# Editing a minibinder against a Bacillota phosphatase domain

The starting design was a helical minibinder of 67 residues, aimed at a phosphotyrosine protein phosphatase I domain-containing protein from Bacillota. Every structure and binding outcome described here was computed rather than measured.

Target: MRVLFVCTGNTCRSPMAEGLLKEKIRLIGKNKEAIKVSSAGLITVDGLEASEYSIEALNDRGIDIREHRSRRLTVNMIEEADLILTMTRAHKIAVTMKSEKAIGKTYTLKEYVDDTELEMDIADPFGMDMDAYLYCAEEISKALDLVISKITGELI

Starting binder: MQEFFDELDEEIIEAMENLDEEGLDELREELIEYMYENPDDEYVKLRYELYMEGFKEAKEYIEKRKQ

The binder sat on the target through helices 1 and 3. From helix 1, I12 and M16 lay against target loop residues I43 and V45, and E10 formed a salt bridge with target R72. Along helix 3, Y43 and L46 met target I93, L50 covered target T8, L42 and I43, and E53 paired with target R13. Further along, K56, E57 and E60 gathered around target F126.

Each mutant was built from the running best and compared with it. Edits always refer to the binder.

## I13E/E53S/E57L

For this mutant, we'd expect binding about on par with the starting design's. E13 gained a salt bridge to target R72 as binder E10 lost one. S53 gave up glutamate's bonds to target T8 and R13 but hydrogen-bonded to target D124, while L57 only grazed the surface. Gains and losses may have cancelled, and the starting design was retained.

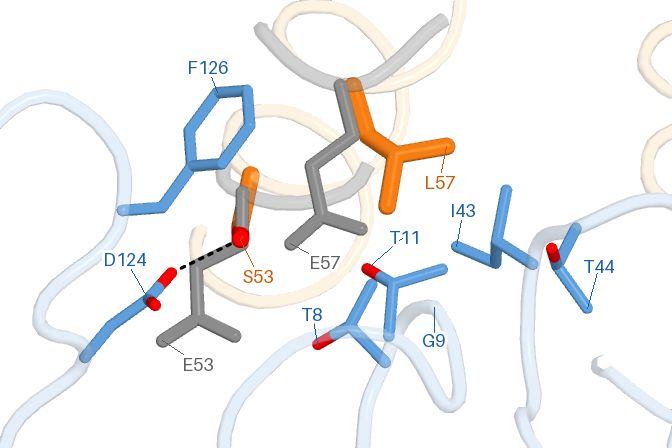
E57L and E53S near target T8, D124 and F126, with old side chains gray, new ones orange and target residues blue. Here and below, any dashes link polar atoms that lie close in one sampled model; some don't hold up in repeat predictions, and the text doesn't count them.

## I12Q/E17K

I12Q/E17K was likely a large setback. No reliable binding pose emerged, so the new contacts were unknown. In helix 1, I12 had rested on target I43, while E17 had hardly reached target V45. Lost hydrophobic packing or the charge reversal could have been responsible.

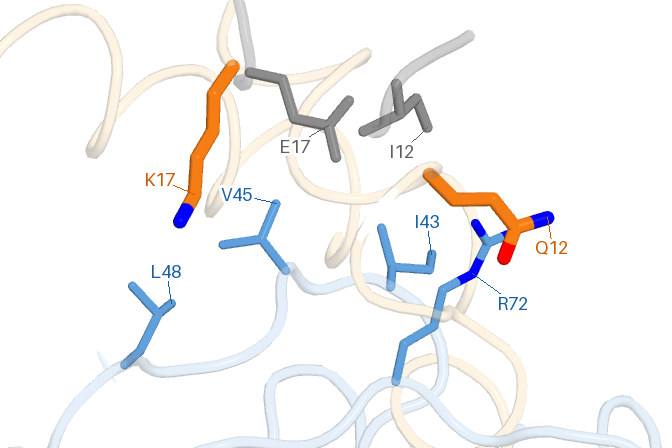
I12Q and E17K, laid onto the earlier design's pose, near target I43, V45, L48 and R72.

## Y43F/E57D/E60R

These helix 3 edits were predicted to weaken binding. F43 and R60 kept their contacts with target I93 and F126, respectively. The shorter D57 lost both the hydrogen bond to the target G9 backbone and the contact with F126, yet stayed near the negative D124, plausibly a poor trade.

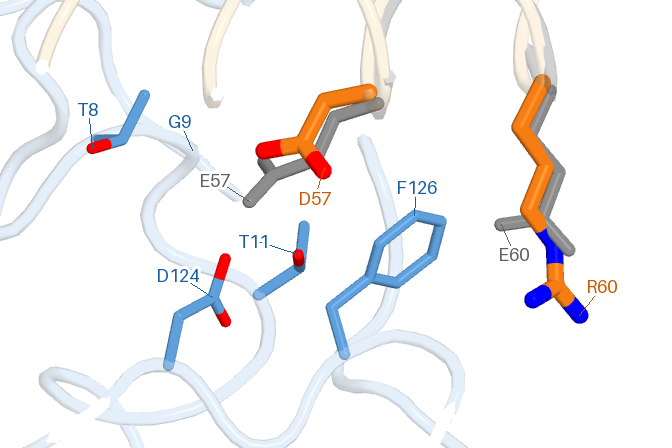
E57D and E60R near target G9, D124 and F126.

## R47M/K56A/E57L

With these edits, predicted binding went up sharply, and this mutant became the running best. R47 had scarcely reached target M97, whereas M47 settled against target A90 and I93, a nonpolar patch suited to methionine. A56 still touched target F126. L57 replaced a hydrogen bond with packing on target G9 and removed a negative charge near D124. No edit was tested alone, so the credit stayed shared.

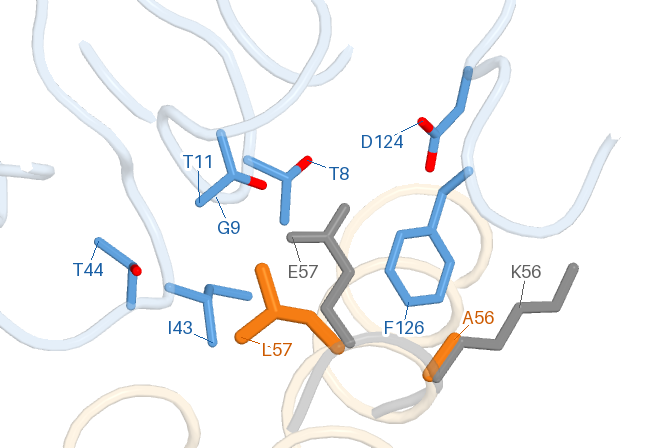
E57L and K56A near target G9, D124 and F126.

## E10F/E42R/R65Q

Here we'd expect weaker binding than the running best's. Neither F10 nor Q65 made lasting contact. R42 placed a positive charge near target R89, where repulsion may have hurt, and binder D9 lost its salt bridge to target R72.

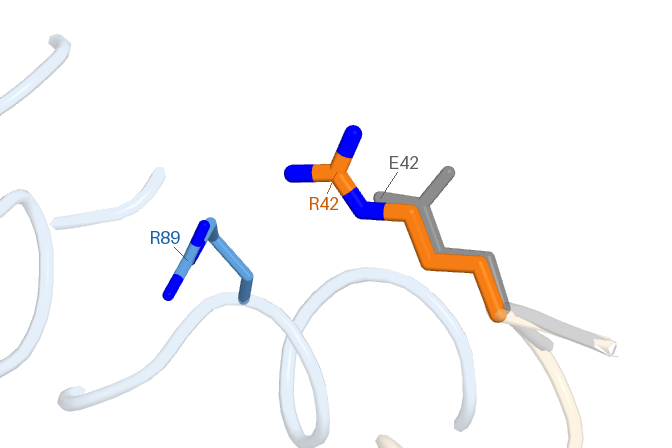
E42R beside target R89.

## D9E/L50V/E53Y

This mutant was likely a major step back. E9 preserved the salt bridges to target R72 and K98. However, the smaller V50 left target T8, L42 and I43 for A90, and Y53 lost the bonds to target T8 and R13. The middle of helix 3 thus gave up both hydrophobic and polar contacts, a probable cause.

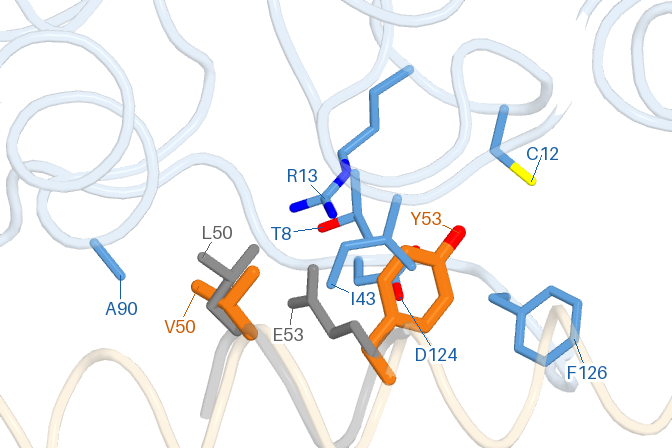
L50V and E53Y near target T8, R13, I43 and A90.

## M47I/G54A/Y61W

These edits greatly weakened modelled binding. The branched I47 lost target I93 and only brushed A90. A54 added a methyl group against target I43, while binder L50 lost contact with that residue, suggesting crowding. W61 lay on target V45 and L48, as tyrosine had.

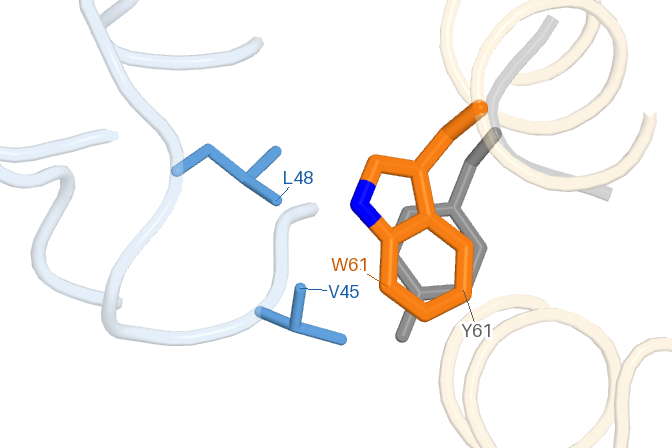
Y61W against target V45 and L48.

## L46A/E60L/Y61K

With this trio in helix 3, predicted binding fell steeply. A46 still touched target A90, and L60 still touched F126. K61 kept target L48 but lost V45. Replacing a leucine and an aromatic ring with alanine and lysine may have left too little nonpolar surface against the target.

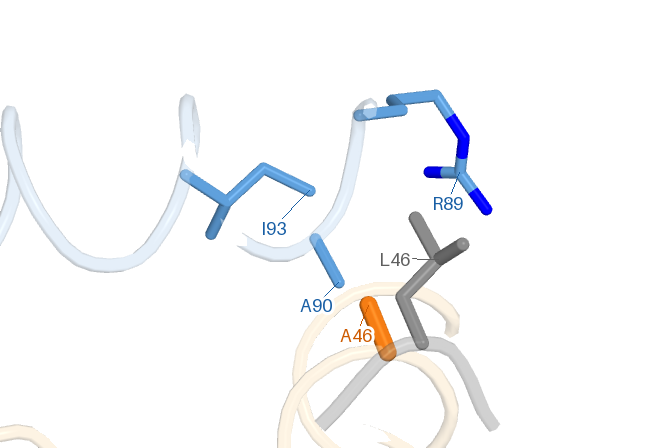
L46A near target R89, A90 and I93.

## Q2D/Y51M

For Q2D/Y51M, we'd expect stronger binding, and it became the running best. D2 lost glutamine's contact with target M97, while M51 took over tyrosine's place on target I43. Binder D9 and I13 now also met I43, and L46 reached target R89. Flexible methionine may have let the helices settle more closely, though the pair was not separated.

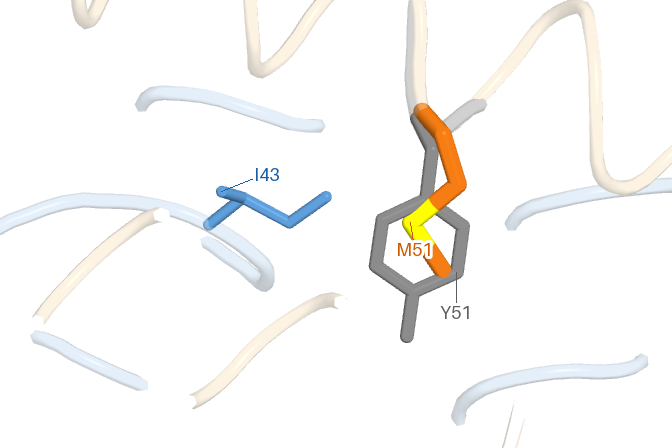
Y51M beside target I43.

## Y43F/E53R/E60D

This combination was likely a setback. F43 retained target I93 and M97, but the shorter D60 lost F126. R53 formed a salt bridge with target D124, at the price of facing the positive R13 and losing the hydrogen bond to T8. The charge reversal apparently exchanged one repulsion for another.

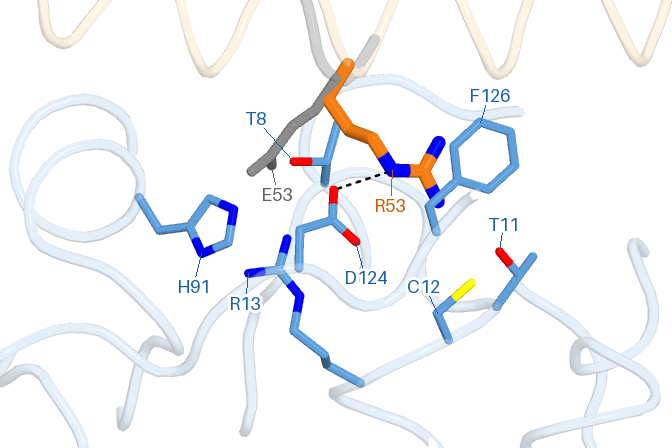
E53R near target T8, R13, D124 and F126.

## D6M/D9M/Y34V

These edits were predicted to strengthen binding and were carried into the running best. D6 had made no lasting contact, whereas M6 lay on target M97 and K98. M9 kept target I43 and added A94. Long nonpolar side chains seemed to suit this face of helix 1. V34, in helix 2, stayed clear of the target like the tyrosine before it, so its contribution was unknown.

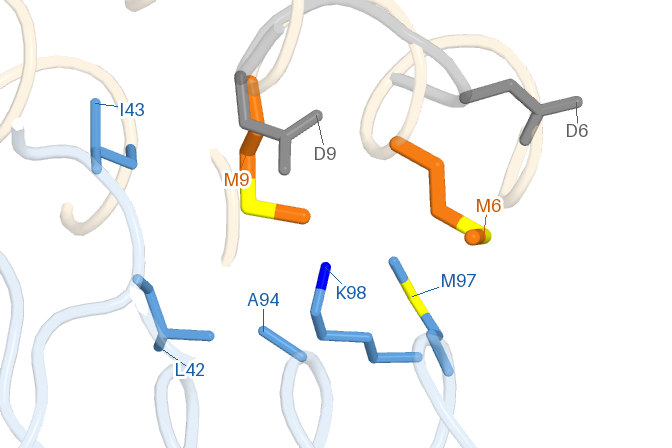
D9M and D6M near target I43, A94, M97 and K98.

## M6L/E53I

With M6L/E53I, computed binding went down. L6 reached target M97 but no longer K98. I53 still lay against target T8 and D124, but could provide neither the hydrogen bond to T8 nor the salt bridge to R13. Packing alone seemed a poor substitute at this polar site.

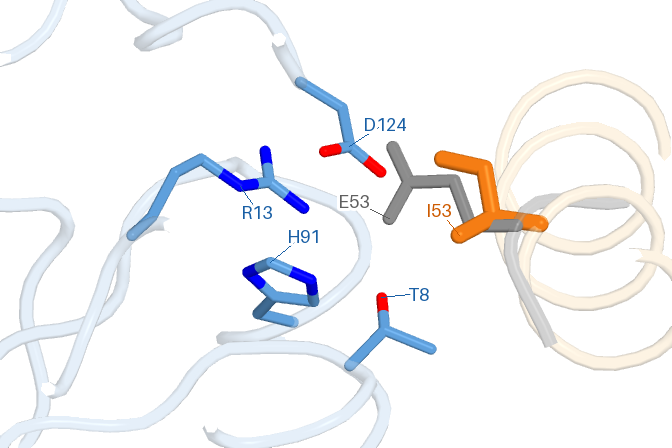
E53I near target T8, R13 and D124.

## I12T/I13V/D25E

For this mutant, we'd expect binding comparable to the running best's, which stayed in place. T12 held target I43, V13 held I43 and R72, and E25 in helix 2 remained outside the interface. Smaller branched side chains appeared sufficient at positions 12 and 13.

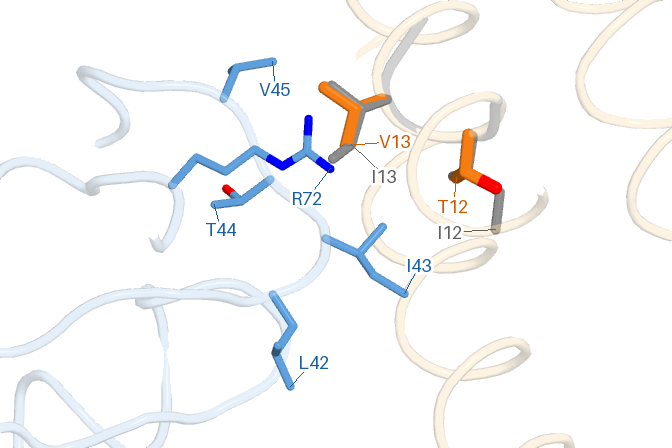
I13V and I12T near target I43 and R72.

## I13V/L31A/L57E

This set was likely a wash and was not kept. V13 again preserved isoleucine's contacts, and position 31 made none either way. Restoring E57 traded packing on target G9 and T44 for F126, with a like charge near D124. The tie suggested that leucine was not essential here.

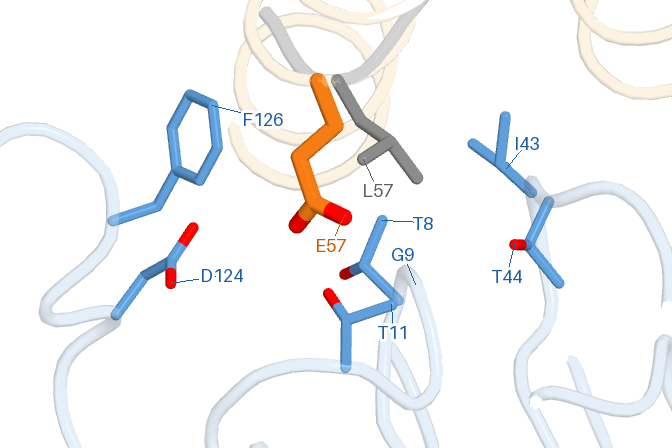
L57E near target G9, T44, D124 and F126.

## E17N/E42I/L50Y

These edits weakened predicted binding. N17 only grazed target V45, as glutamate had, and I42 made no lasting contact. Y50 kept leucine's partners and added target H91 and A94, but binder M9 lost A94 and D2 lost M97. The larger ring may have displaced helix 1, offsetting its wider reach.

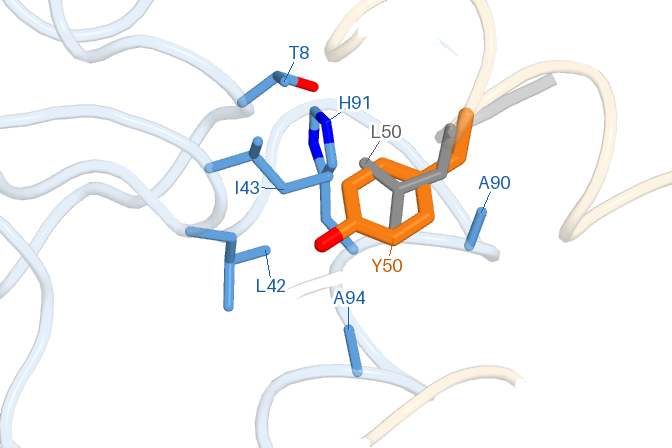
L50Y among target T8, L42, I43, A90, H91 and A94.

## L57E/E60A

With L57E/E60A, modelled binding stayed put, as did the running best. E57 left target G9 and T44, hydrogen-bonded to T11 and met F126, which A60 now hardly touched. One position may have compensated for the other on that aromatic ring.

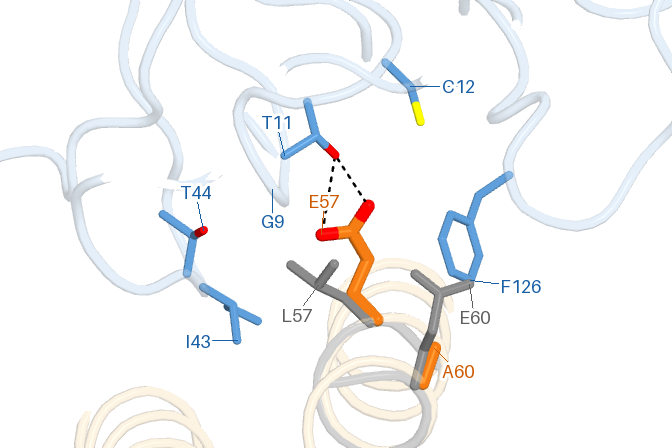
L57E and E60A near target G9, T11, T44 and F126.

## M6D/M16E/Y43V

Here we'd expect binding to fall below the running best's. D6 made a salt bridge with target K98 but lost M97. E16 kept target V45 but lost T44, and V43 scarcely reached target I93. The new charge pair apparently did not repay the lost hydrophobic packing.

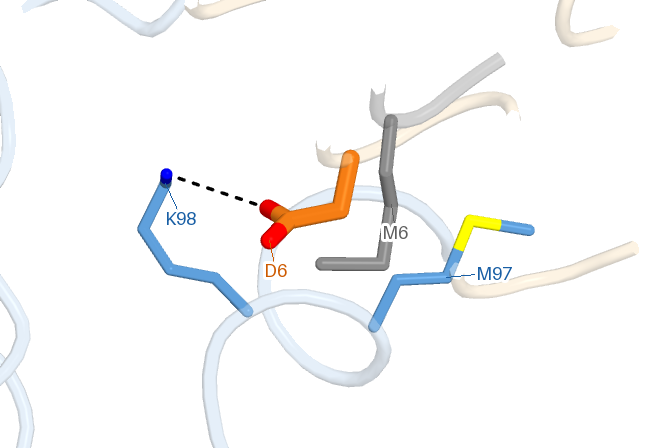
M6D beside target M97 and K98.

## Y43D/G54N

Y43D/G54N was likely a severe setback. D43 all but lost target I93. N54 met target T8 and hydrogen-bonded to the I43 backbone, but binder L50 lost target I43 and A90. As with A54, a side chain in place of glycine may have pushed L50 out of position.

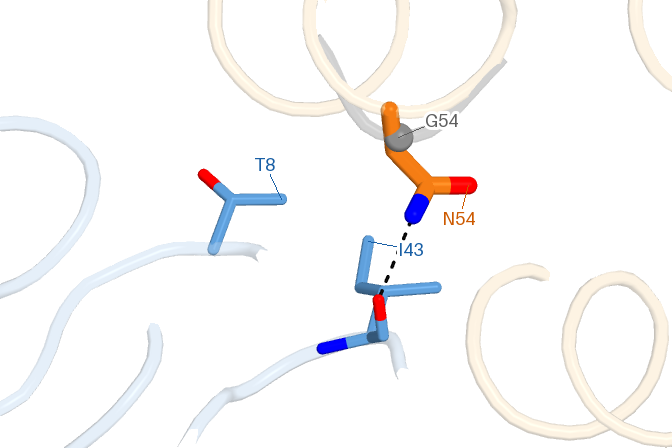
G54N beside target T8 and I43.

## M47N/E53K/L57Y

These edits were predicted to weaken binding greatly. The polar N47 only brushed target I93, and K53 lost the bonds to target T8 and R13. Y57 lay on target T8, G9 and F126 and hydrogen-bonded to D124, evidently too little to offset the losses along helix 3.

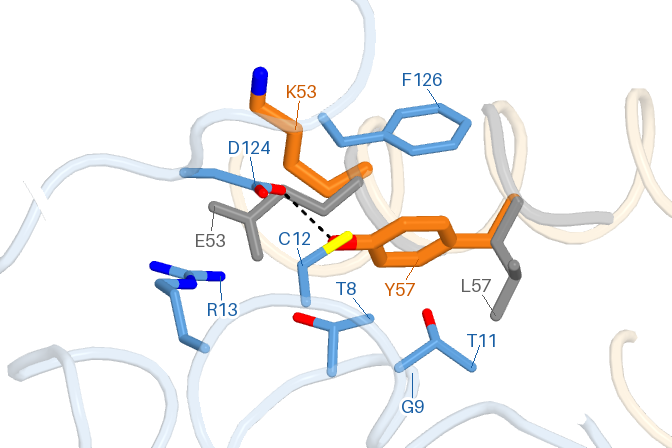
L57Y and E53K near target T8, G9, R13, D124 and F126.

## The final design

The best design combined R47M/K56A/E57L, Q2D/Y51M and D6M/D9M/Y34V. It was predicted to bind far better than the start, with a confidently modelled interface.

Final binder: MDEFFMELMEEIIEAMENLDEEGLDELREELIEVMYENPDDEYVKLMYELMMEGFALAKEYIEKRKQ

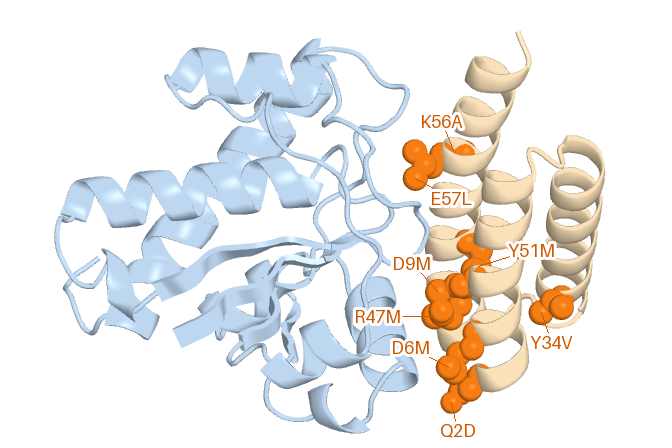
The whole final complex, with the target pale blue, the binder pale orange and side chains that differ from the start as orange spheres.

## What this target wants

Because edits always came in groups, preferences at single positions remain inferences. The predictions favored broad nonpolar coverage of target I43 to V45 and A90 to M97. On binder helix 1, that meant methionines at 6, 9 and 16, with isoleucine or a smaller branched residue at 12 and 13. On helix 3, it meant Y43 and M47 against target I93, leucine at 46 and 50, and Y61 over target V45 and L48.

The favored polar anchor was binder E53, bonded to target T8 and R13 despite the nearby D124. Serine there, bonded to D124, appeared in a mutant that tied, but bulky or positive replacements all accompanied weaker predicted binding. Position 57 accepted leucine or glutamate.

The predictions argued against adding a side chain at binder G54, shrinking or enlarging L50, placing positive charge near target R89, and trading hydrophobic packing for short polar groups at binder positions 6, 43 and 47.